The starting design was an 80-residue minibinder, modelled with its second and third helices and the loop between them resting against RNA pseudouridylate synthase from Helicobacter.

Target sequence: MPFIEEVFTPKAPTKAAKFVAEVLACSLKQAQSHIDRGRLCTMQGQKLHKAQILDQPVRLLFFKPALKPKITPIFNTPFFALYYKPKNLYSHPKNHHTDSLYESIYAHNPQARLIHRLDYETSGLVLVSQSKAHENALRELFSLRRIQKTYLASVQGDLRLYASGAFSVILPILEPSSIRGDLGVRSKIDTRGKFSATTIEILGYNPRTNQTHLKITPLTGRTHQIRLHLSALGFPIVGEPLYTEDTQARAYLDAKKADFLGEWATWQTQLALEAVGLDFKLLGLFFALRLPR

Starting binder: MKTFKEHLDIAEEIVEAAKEAPPTPGDVMIMLQGLDPENPNAQLLAAIITLFLTAKNDPEKREEAIKEAEELVEIGRKLL

Computed backbone of the complex, before any changes:
Amino acid sequence: MPFIEEVFTPKAPTKAAKFVAEVLACSLKQAQSHIDRGRLCTMQGQKLHKAQILDQPVRLLFFKPALKPKITPIFNTPFFALYYKPKNLYSHPKNHHTDSLYESIYAHNPQARLIHRLDYETSGLVLVSQSKAHENALRELFSLRRIQKTYLASVQGDLRLYASGAFSVILPILEPSSIRGDLGVRSKIDTRGKFSATTIEILGYNPRTNQTHLKITPLTGRTHQIRLHLSALGFPIVGEPLYTEDTQARAYLDAKKADFLGEWATWQTQLALEAVGLDFKLLGLFFALRLPR
Amino acid sequence: MKTFKEHLDIAEEIVEAAKEAPPTPGDVMIMLQGLDPENPNAQLLAAIITLFLTAKNDPEKREEAIKEAEELVEIGRKLL
Repeated sequence: MPFIEEVFTPKAPTKAAKFVAEVLACSLKQAQSHIDRGRLCTMQGQKLHKAQILDQPVRLLFFKPALKPKITPIFNTPFFALYYKPKNLYSHPKNHHTDSLYESIYAHNPQARLIHRLDYETSGLVLVSQSKAHENALRELFSLRRIQKTYLASVQGDLRLYASGAFSVILPILEPSSIRGDLGVRSKIDTRGKFSATTIEILGYNPRTNQTHLKITPLTGRTHQIRLHLSALGFPIVGEPLYTEDTQARAYLDAKKADFLGEWATWQTQLALEAVGLDFKLLGLFFALRLPR
Repeated sequence: MKTFKEHLDIAEEIVEAAKEAPPTPGDVMIMLQGLDPENPNAQLLAAIITLFLTAKNDPEKREEAIKEAEELVEIGRKLL
């Protein structure tokens, strides 16, 4: 049952498009689309126009996924839980239009709070606060860099030609904004960027696929940091759809935006990047959490 | 293991060669080898690398990157 109808009351006279954008946490253009499709009406069922001033209760039909399959945490304590995020799933809902890991968790544990995130394309371990009371302590592990994160990745090419053992990529990252985005969503290597460091250890090389297998320890957590750092060196992660040639990245983003009903599944990639370990101290105890197996 | 002086020597060589052709991926990787992310001097070397990565294959941007990189090398020499 993907669509529901709810009653909302403006706190003050408000233009219909602005009100719907606020209620659904979406763009003004998306709100206008909802209204143009006849999803906003009076309590008496008369359809409202996007430019109308609303000062009475209204009925709004919108997508709200009410039922989610239960997901089971890998590891559970009174303070936090550990979940596995599959590839090609948002950590948080994007503008309330899409499925996310958080929505699946929240459906069965409404006290849960995400305290960090993985990229849409990235799979692996996600740490979740079990309550509002512990949320800040857990967030501080990430913001104060008191947590070691471990990833496994495969890159295209033979990185052994340029490095042995472990080394650090220290390149500043300028994160995107809605005003200045590179394709709207890409981060970039830029002298105006924030300090960013990723430690890379070569685990091995497969000559049949021409792929190098890596253990990765990011010291900072900038948007798409690992993906951008590796692509900037000329060794993109296998399956990287975004930090690639501009025409291909644009096509990927256009397909992702245009169709989530079936054709998107054929455009999705299998990014060879997985969060496999989290090491931290909490309340005097050491935790070394690993992806099972 | 490279010292800061050795890193600056390498960076200066790459900056000079950049006058004739863009730095190669190998040049970038050599500059990154042995950098300690907790050492503030590593950020100066990272800035030099970043200037060339943002210039890519644009000759005008490469000329500006060379000028700025030469200034950073000079600053680095004063820290020795």

On the binder's second helix, Met29 lay against the target's Tyr162, Phe167 and Leu233. Binder loop residues Leu35 and Pro37 covered Ile170 on a target strand, while the third helix ran past the target's Leu171, Thr191 and Phe195. Throughout, residues numbered up to 80 are the binder's, and higher numbers are the target's. Every structure and outcome here was predicted by a model, not measured in a lab.

## Design 1: Leu35 to Phe, Leu53 to Met, Thr54 to Ala

Leu35 touched the target's Ile170, and on the third helix Leu53 met Leu171 while Thr54 grazed Ile189 and Asp190. With all three replaced, the modelled interface deteriorated sharply. Phe35 and Met53 kept the old partners, Met53 added Ala232, and Ala54 had no lasting contact. These small shifts do not explain so large a loss.

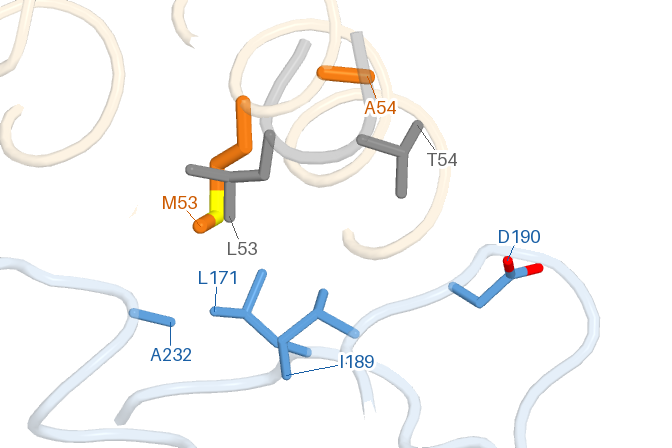
Leu53 to Met and Thr54 to Ala, with old side chains in gray, new ones in orange, and the target's Leu171, Ile189, Asp190 and Ala232 in blue. Each close-up shows one of several predicted models, with close polar atoms joined by dashes; the text goes by what most predictions agree on, which may be fewer bonds.

## Design 2: Met29 to Phe, Ala46 to Leu, Thr54 to Ile

Met29 sat against Tyr162, Phe167 and Leu233, Ala46 on the third helix met Ile170, and Thr54 brushed Ile189 and Asp190. The result was about level with the start by the score. Phe29 also reached Leu159 and Phe235, but the binder's loop lost contact with Ala163, Ser168 and Leu219, so gains and losses may have cancelled.

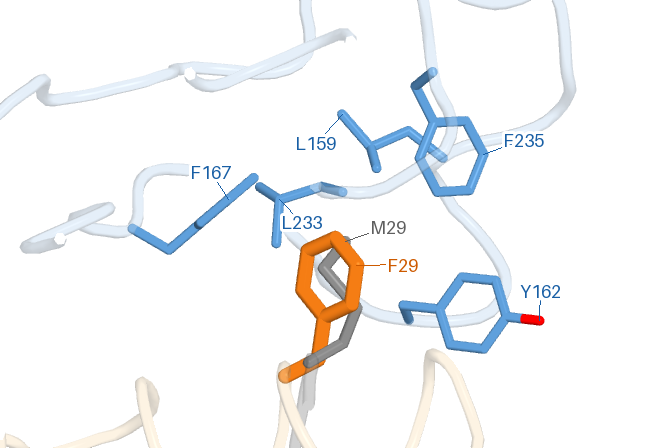
Met29 to Phe among the target's Leu159, Tyr162, Phe167, Leu233 and Phe235.

## Design 3: Pro37 to Asn, Thr50 to Asp, Thr54 to Ile

Pro37 rested on Ser168, Ile170 and Leu219. Thr50, a turn from the lightly engaged Thr54, met Pro172, Ile189, Asp190 and Thr191. This design was far less likely to bind, by the model, and could not be placed reliably. Losing proline may have loosened the loop, or Asp50 may have repelled the target's Asp190.

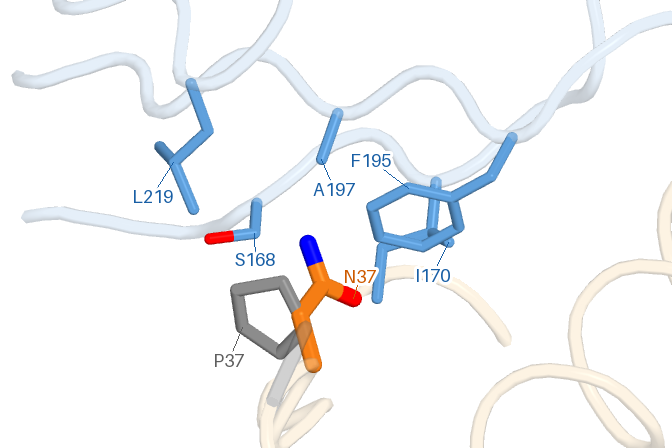
Pro37 to Asn, laid onto the earlier design's pose, near the target's Ser168, Ile170 and Leu219.

## Design 4: Leu32 to Phe

Leu32, on the second helix, only skimmed Ser168, Val169, Ile170 and Leu233. With phenylalanine there, the modelled interface improved, and this design became the current lead. The ring pressed against all those residues and Leu171, while Met29 gained Phe235 and Pro37 lost Leu219. The larger, flat side chain probably filled a mostly nonpolar space between the target's strand and helix that leucine had left partly empty.

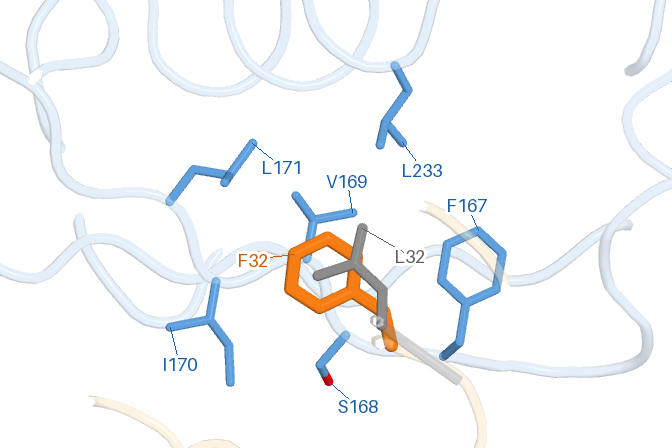
Leu32 to Phe beside the target's Phe167 through Leu171 and Leu233.

## Design 5: Gln33 to Ile, Gln43 to Tyr, Thr50 to Tyr

Gln33 in the loop touched Ala163, Gln43 on the third helix lay against Phe195, and Thr50 met Pro172, Asp190 and Thr191. The combination was computed to be very unfavorable. Ile33 switched to Phe167, Tyr43 had no stable partner, and Tyr50 traded Pro172 for Ile189. The tyrosines may have been too bulky for this face of the helix, though neither was tested alone.

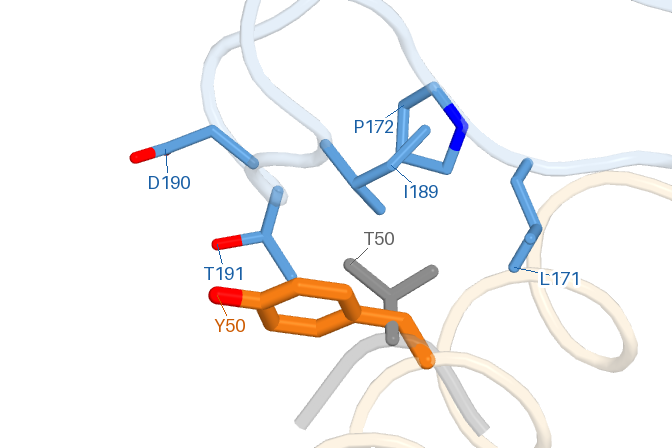
Thr50 to Tyr near the target's Pro172, Ile189, Asp190 and Thr191.

## Design 6: Phe32 to Trp

Phe32 was seated against Ser168 through Leu171 and Leu233. Enlarging it made the modelled interaction weaker. Tryptophan kept the same partners, but nearby Met29 lost Phe235, suggesting that the bigger ring disturbed the surrounding fit.

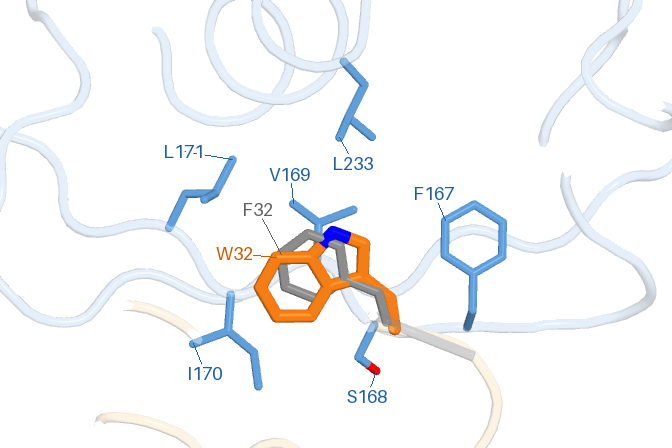
Phe32 to Trp beside the target's Phe167 through Leu171 and Leu233.

## Design 7: Thr54 to Glu

Thr54 made only glancing contact with Ile189 and Asp190. Its replacement was computed to be roughly neutral and was not kept. Glu54 lay against Asp190 and Thr191 and formed hydrogen bonds to Thr191, including its backbone. Repulsion from the similarly charged Asp190 may have offset that benefit.

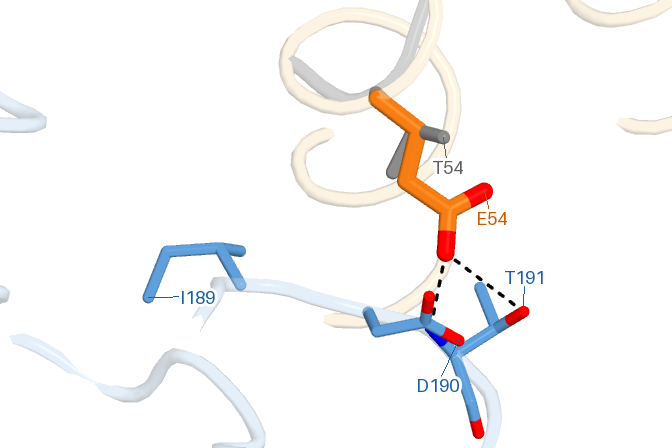
Thr54 to Glu with the target's Ile189, Asp190 and Thr191.

## Design 8: Pro25 to Met, Gln33 to Met, Gln43 to Arg

Pro25, on the second helix, just reached Leu233, while Gln33 touched Ala163 and Gln43 touched Phe195. The design was superior by the score and became the current lead, carrying these replacements along with Phe32.

Met25 settled against Tyr162 and Leu233, Met33 kept Ala163 and added Phe167, and Arg43 stayed on Phe195, although Met29 lost Leu159 and Phe235. The flexible, nonpolar methionines plausibly covered more of the target's aromatic patch, but no single replacement can be given the credit.

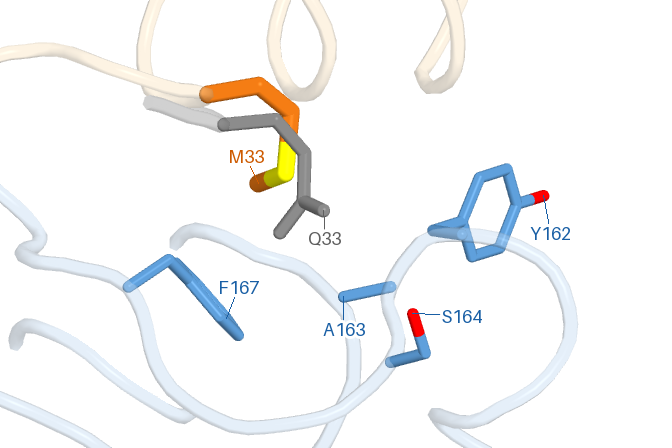
Gln33 to Met near the target's Tyr162, Ala163, Ser164 and Phe167.

## Design 9: Val28 to Lys, Ala46 to Ile, Ala47 to Arg

Val28 on the second helix grazed Leu233. On the third, Ala46 sat against Ile170 and Ala47 brushed Thr191. Binding became much less likely, by the model, which found no dependable arrangement for the pair. Larger side chains may not have fitted here, and a lysine charge could be costly beside nonpolar Leu233.

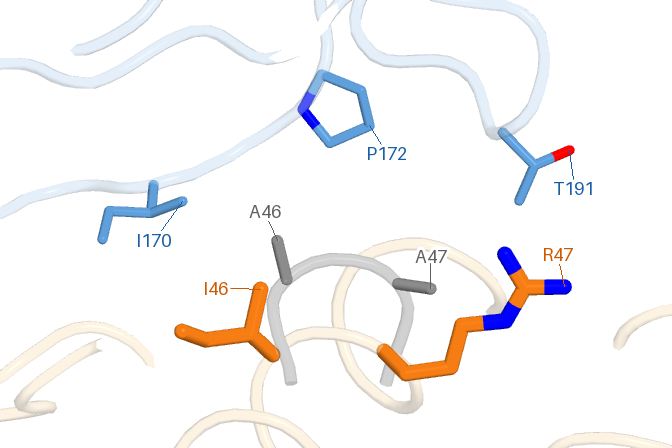
Ala46 to Ile and Ala47 to Arg by the target's Ile170, Pro172 and Thr191.

## Design 10: Met29 to Val, Asp36 to Ile, Ile49 to Phe

Met29 spanned Tyr162, Phe167 and Leu233, Asp36 in the loop skimmed Ile170, and Ile49 on the third helix rested on Leu171. The modelled interaction got much weaker. Val29 retained only Tyr162, Ile36 stayed peripheral, Phe49 merely brushed Ile170 and Leu171, and Met25 slid from Leu233 to Gly234. Poorer nonpolar packing from both helices is a likely cause.

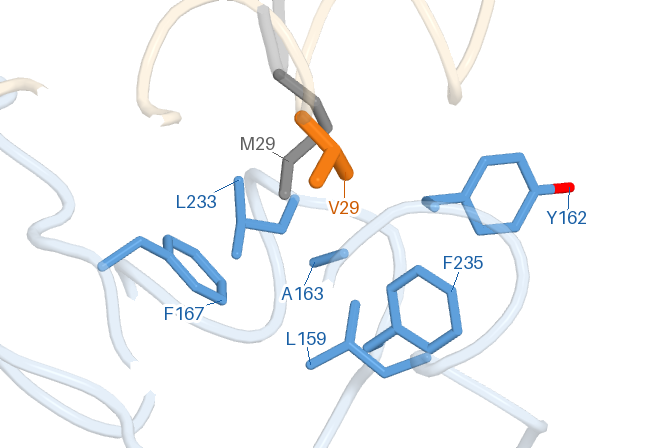
Met29 to Val near the target's Tyr162, Phe167 and Leu233.

## Design 11: Phe32 to Trp with new neighbors

Now flanked by Met33, Phe32 contacted Val169, Ile170, Leu171 and Leu233. Tryptophan was inferior by the score in this setting too. It exchanged packing against Ile170 for a hydrogen bond to that residue's backbone, and Ala42 gained Phe195. The new bond apparently did not make up for a poorer fit.

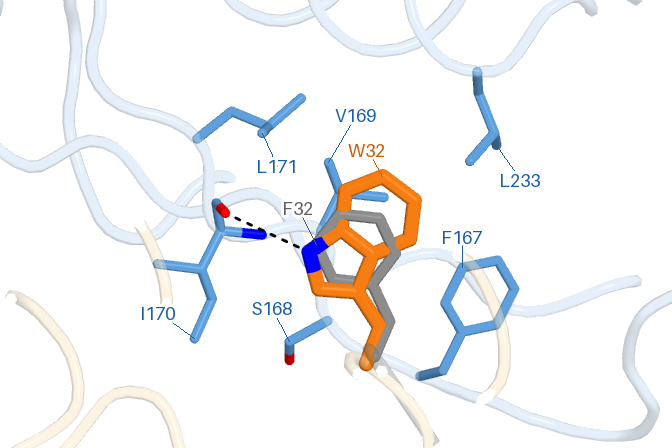
Phe32 to Trp with the target's Val169, Ile170, Leu171 and Leu233.

## Design 12: Val28 to Ala, Phe32 to Trp, Leu51 to His

Val28 lightly touched Leu233, Phe32 sat between that residue and the strand, and Leu51 on the third helix met Thr191. The modelled interface deteriorated greatly. Ala28 fell out of steady contact, Trp32 lost Ile170, and His51 kept Thr191. Tryptophan alone had cost less, so the other replacements probably added harm, perhaps by disturbing the binder's own packing.

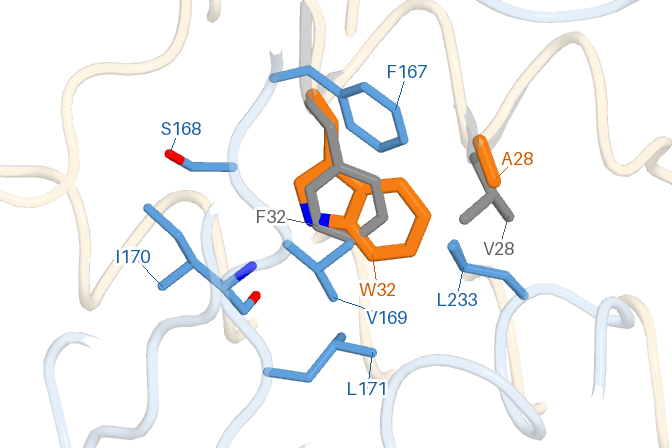
Phe32 to Trp and Val28 to Ala beside the target's Phe167 through Leu171 and Leu233.

## Design 13: Ala42 to Tyr

Ala42, on the third helix, was in faint contact with Ile170 and Phe195. This single replacement was computed to be highly unfavorable. Tyr42 still only grazed Ile170 and no longer reached Phe195. There may be no room for a ring here, though the contacts alone do not explain the size of the drop.

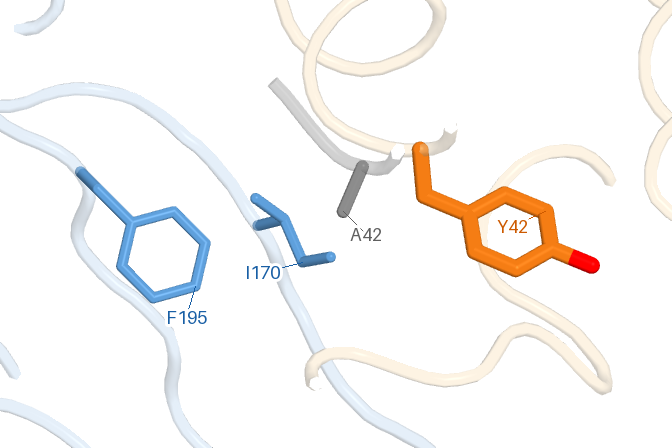
Ala42 to Tyr with the target's Ile170 and Phe195.

## Design 14: Leu35 to Lys, Asp36 to Ser, Ala47 to Lys

Leu35 covered Ile170, Asp36 brushed the same residue, and Ala47 just reached Thr191. The modelled interaction got weaker. Lys47 made fuller contact with Thr191, but both loop positions left Ile170, with Lys35 only skimming Ser168. Removing leucine's nonpolar cover from Ile170 is a plausible cause.

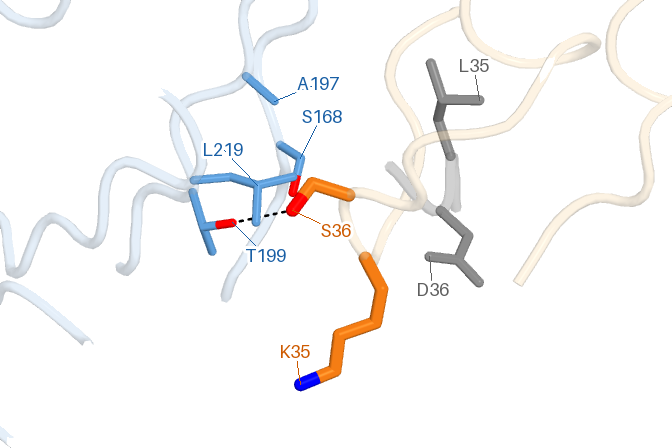
Leu35 to Lys and Asp36 to Ser, with the old binder laid onto the new pose, near the target's Ser168, Ala197, Thr199 and Leu219.

## Design 15: Met25 to Phe

Met25 lay against Tyr162 and Leu233. The modelled interaction was essentially unchanged, so methionine stayed. Phe25 held both partners and added Phe235, which suggests that either large nonpolar side chain covered this patch adequately.

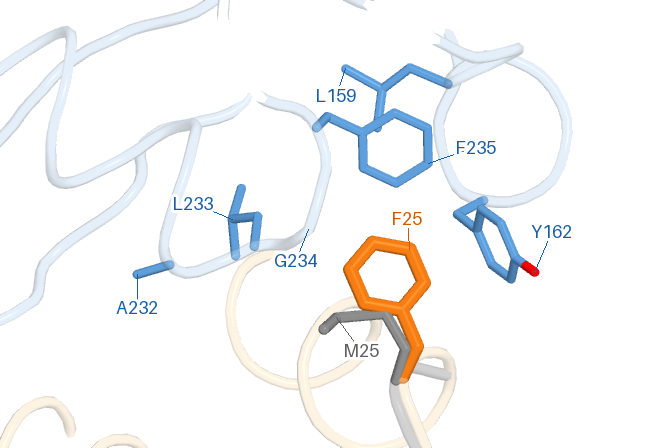
Met25 to Phe near the target's Tyr162, Leu233 and Phe235.

## Design 16: Met33 to Ala, Pro37 to Leu, Leu53 to Arg

Met33 touched Ala163 and Phe167, Pro37 rested on Ser168, Ile170 and Leu219, and Leu53 met Leu171. The design was far inferior by the score, and its position on the target was uncertain. Lost nonpolar surface, a more flexible loop and a charge beside Leu171 could each have contributed.

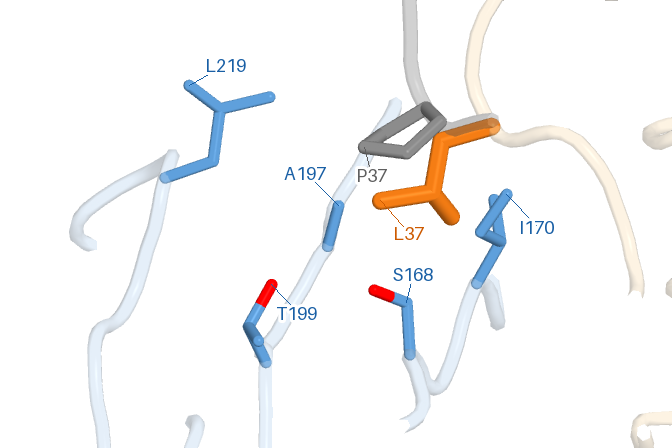
Pro37 to Leu near the target's Ser168, Ile170 and Leu219.

## Design 17: Leu53 to Val

Leu53 leaned on Leu171. Shortening it left the design about as likely to bind, by the model, and the current lead stood. Val53 gave up Leu171 and only brushed Ala232. Elsewhere, Met25 gained Phe235, Glu38 formed a salt bridge with the target's Arg145, and Lys61 approached the like-charged Lys188. The lost contact may have been dispensable, or balanced by these shifts.

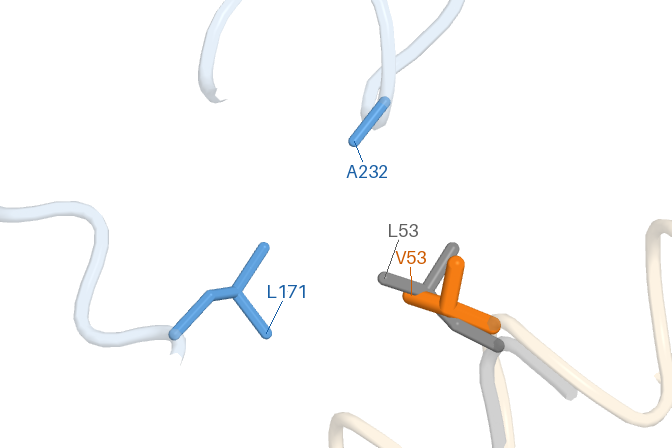
Leu53 to Val with the target's Leu171 and Ala232.

## What the predictions favor

The best design overall was Design 8, which carried Pro25 to Met, Leu32 to Phe, Gln33 to Met and Gln43 to Arg. It was far superior to the start by the score, and its interface was predicted with confidence.

Final binder: MKTFKEHLDIAEEIVEAAKEAPPTMGDVMIMFMGLDPENPNARLLAAIITLFLTAKNDPEKREEAIKEAEELVEIGRKLL

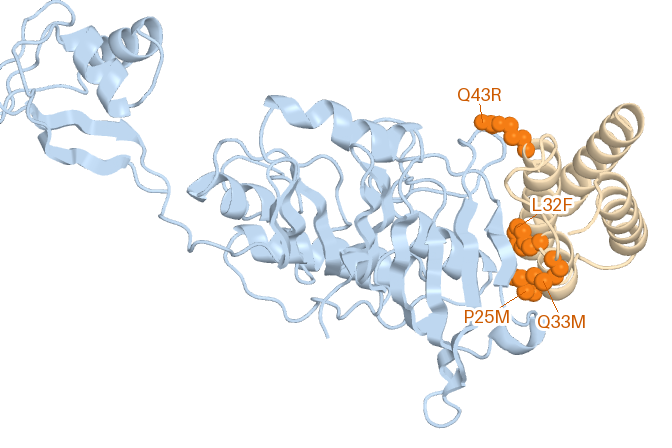
The whole final complex, with the target in pale blue, the binder in pale orange and the side chains that differ from the start as orange spheres.

The predictions favor a largely nonpolar binder face with carefully sized side chains. The clearest case is position 32, facing the target's Val169, Ile170, Leu171 and Leu233, where phenylalanine outperformed both leucine and tryptophan. Around it, methionines at 25, 29 and 33 covered Tyr162, Phe167 and Leu233, and phenylalanine served about as well at 25. Met25, Met33 and Arg43, which lay on Phe195, showed their benefit only as a group.

The predictions also favor keeping Leu35 and Pro37 over Ile170, Ile49 on Leu171, and compact Thr50 against Ile189 through Thr191, though that evidence came from combined replacements. Positions 53 and 54 were more forgiving, accepting valine and glutamate respectively. The changes to avoid, by the model, are tryptophan at 32, a bulky ring at 42 and, more tentatively, charges at 28, 35 or 53, beside the target's nonpolar residues. Added hydrogen bonds brought no computed gain, whereas both improvements came with fuller nonpolar contact.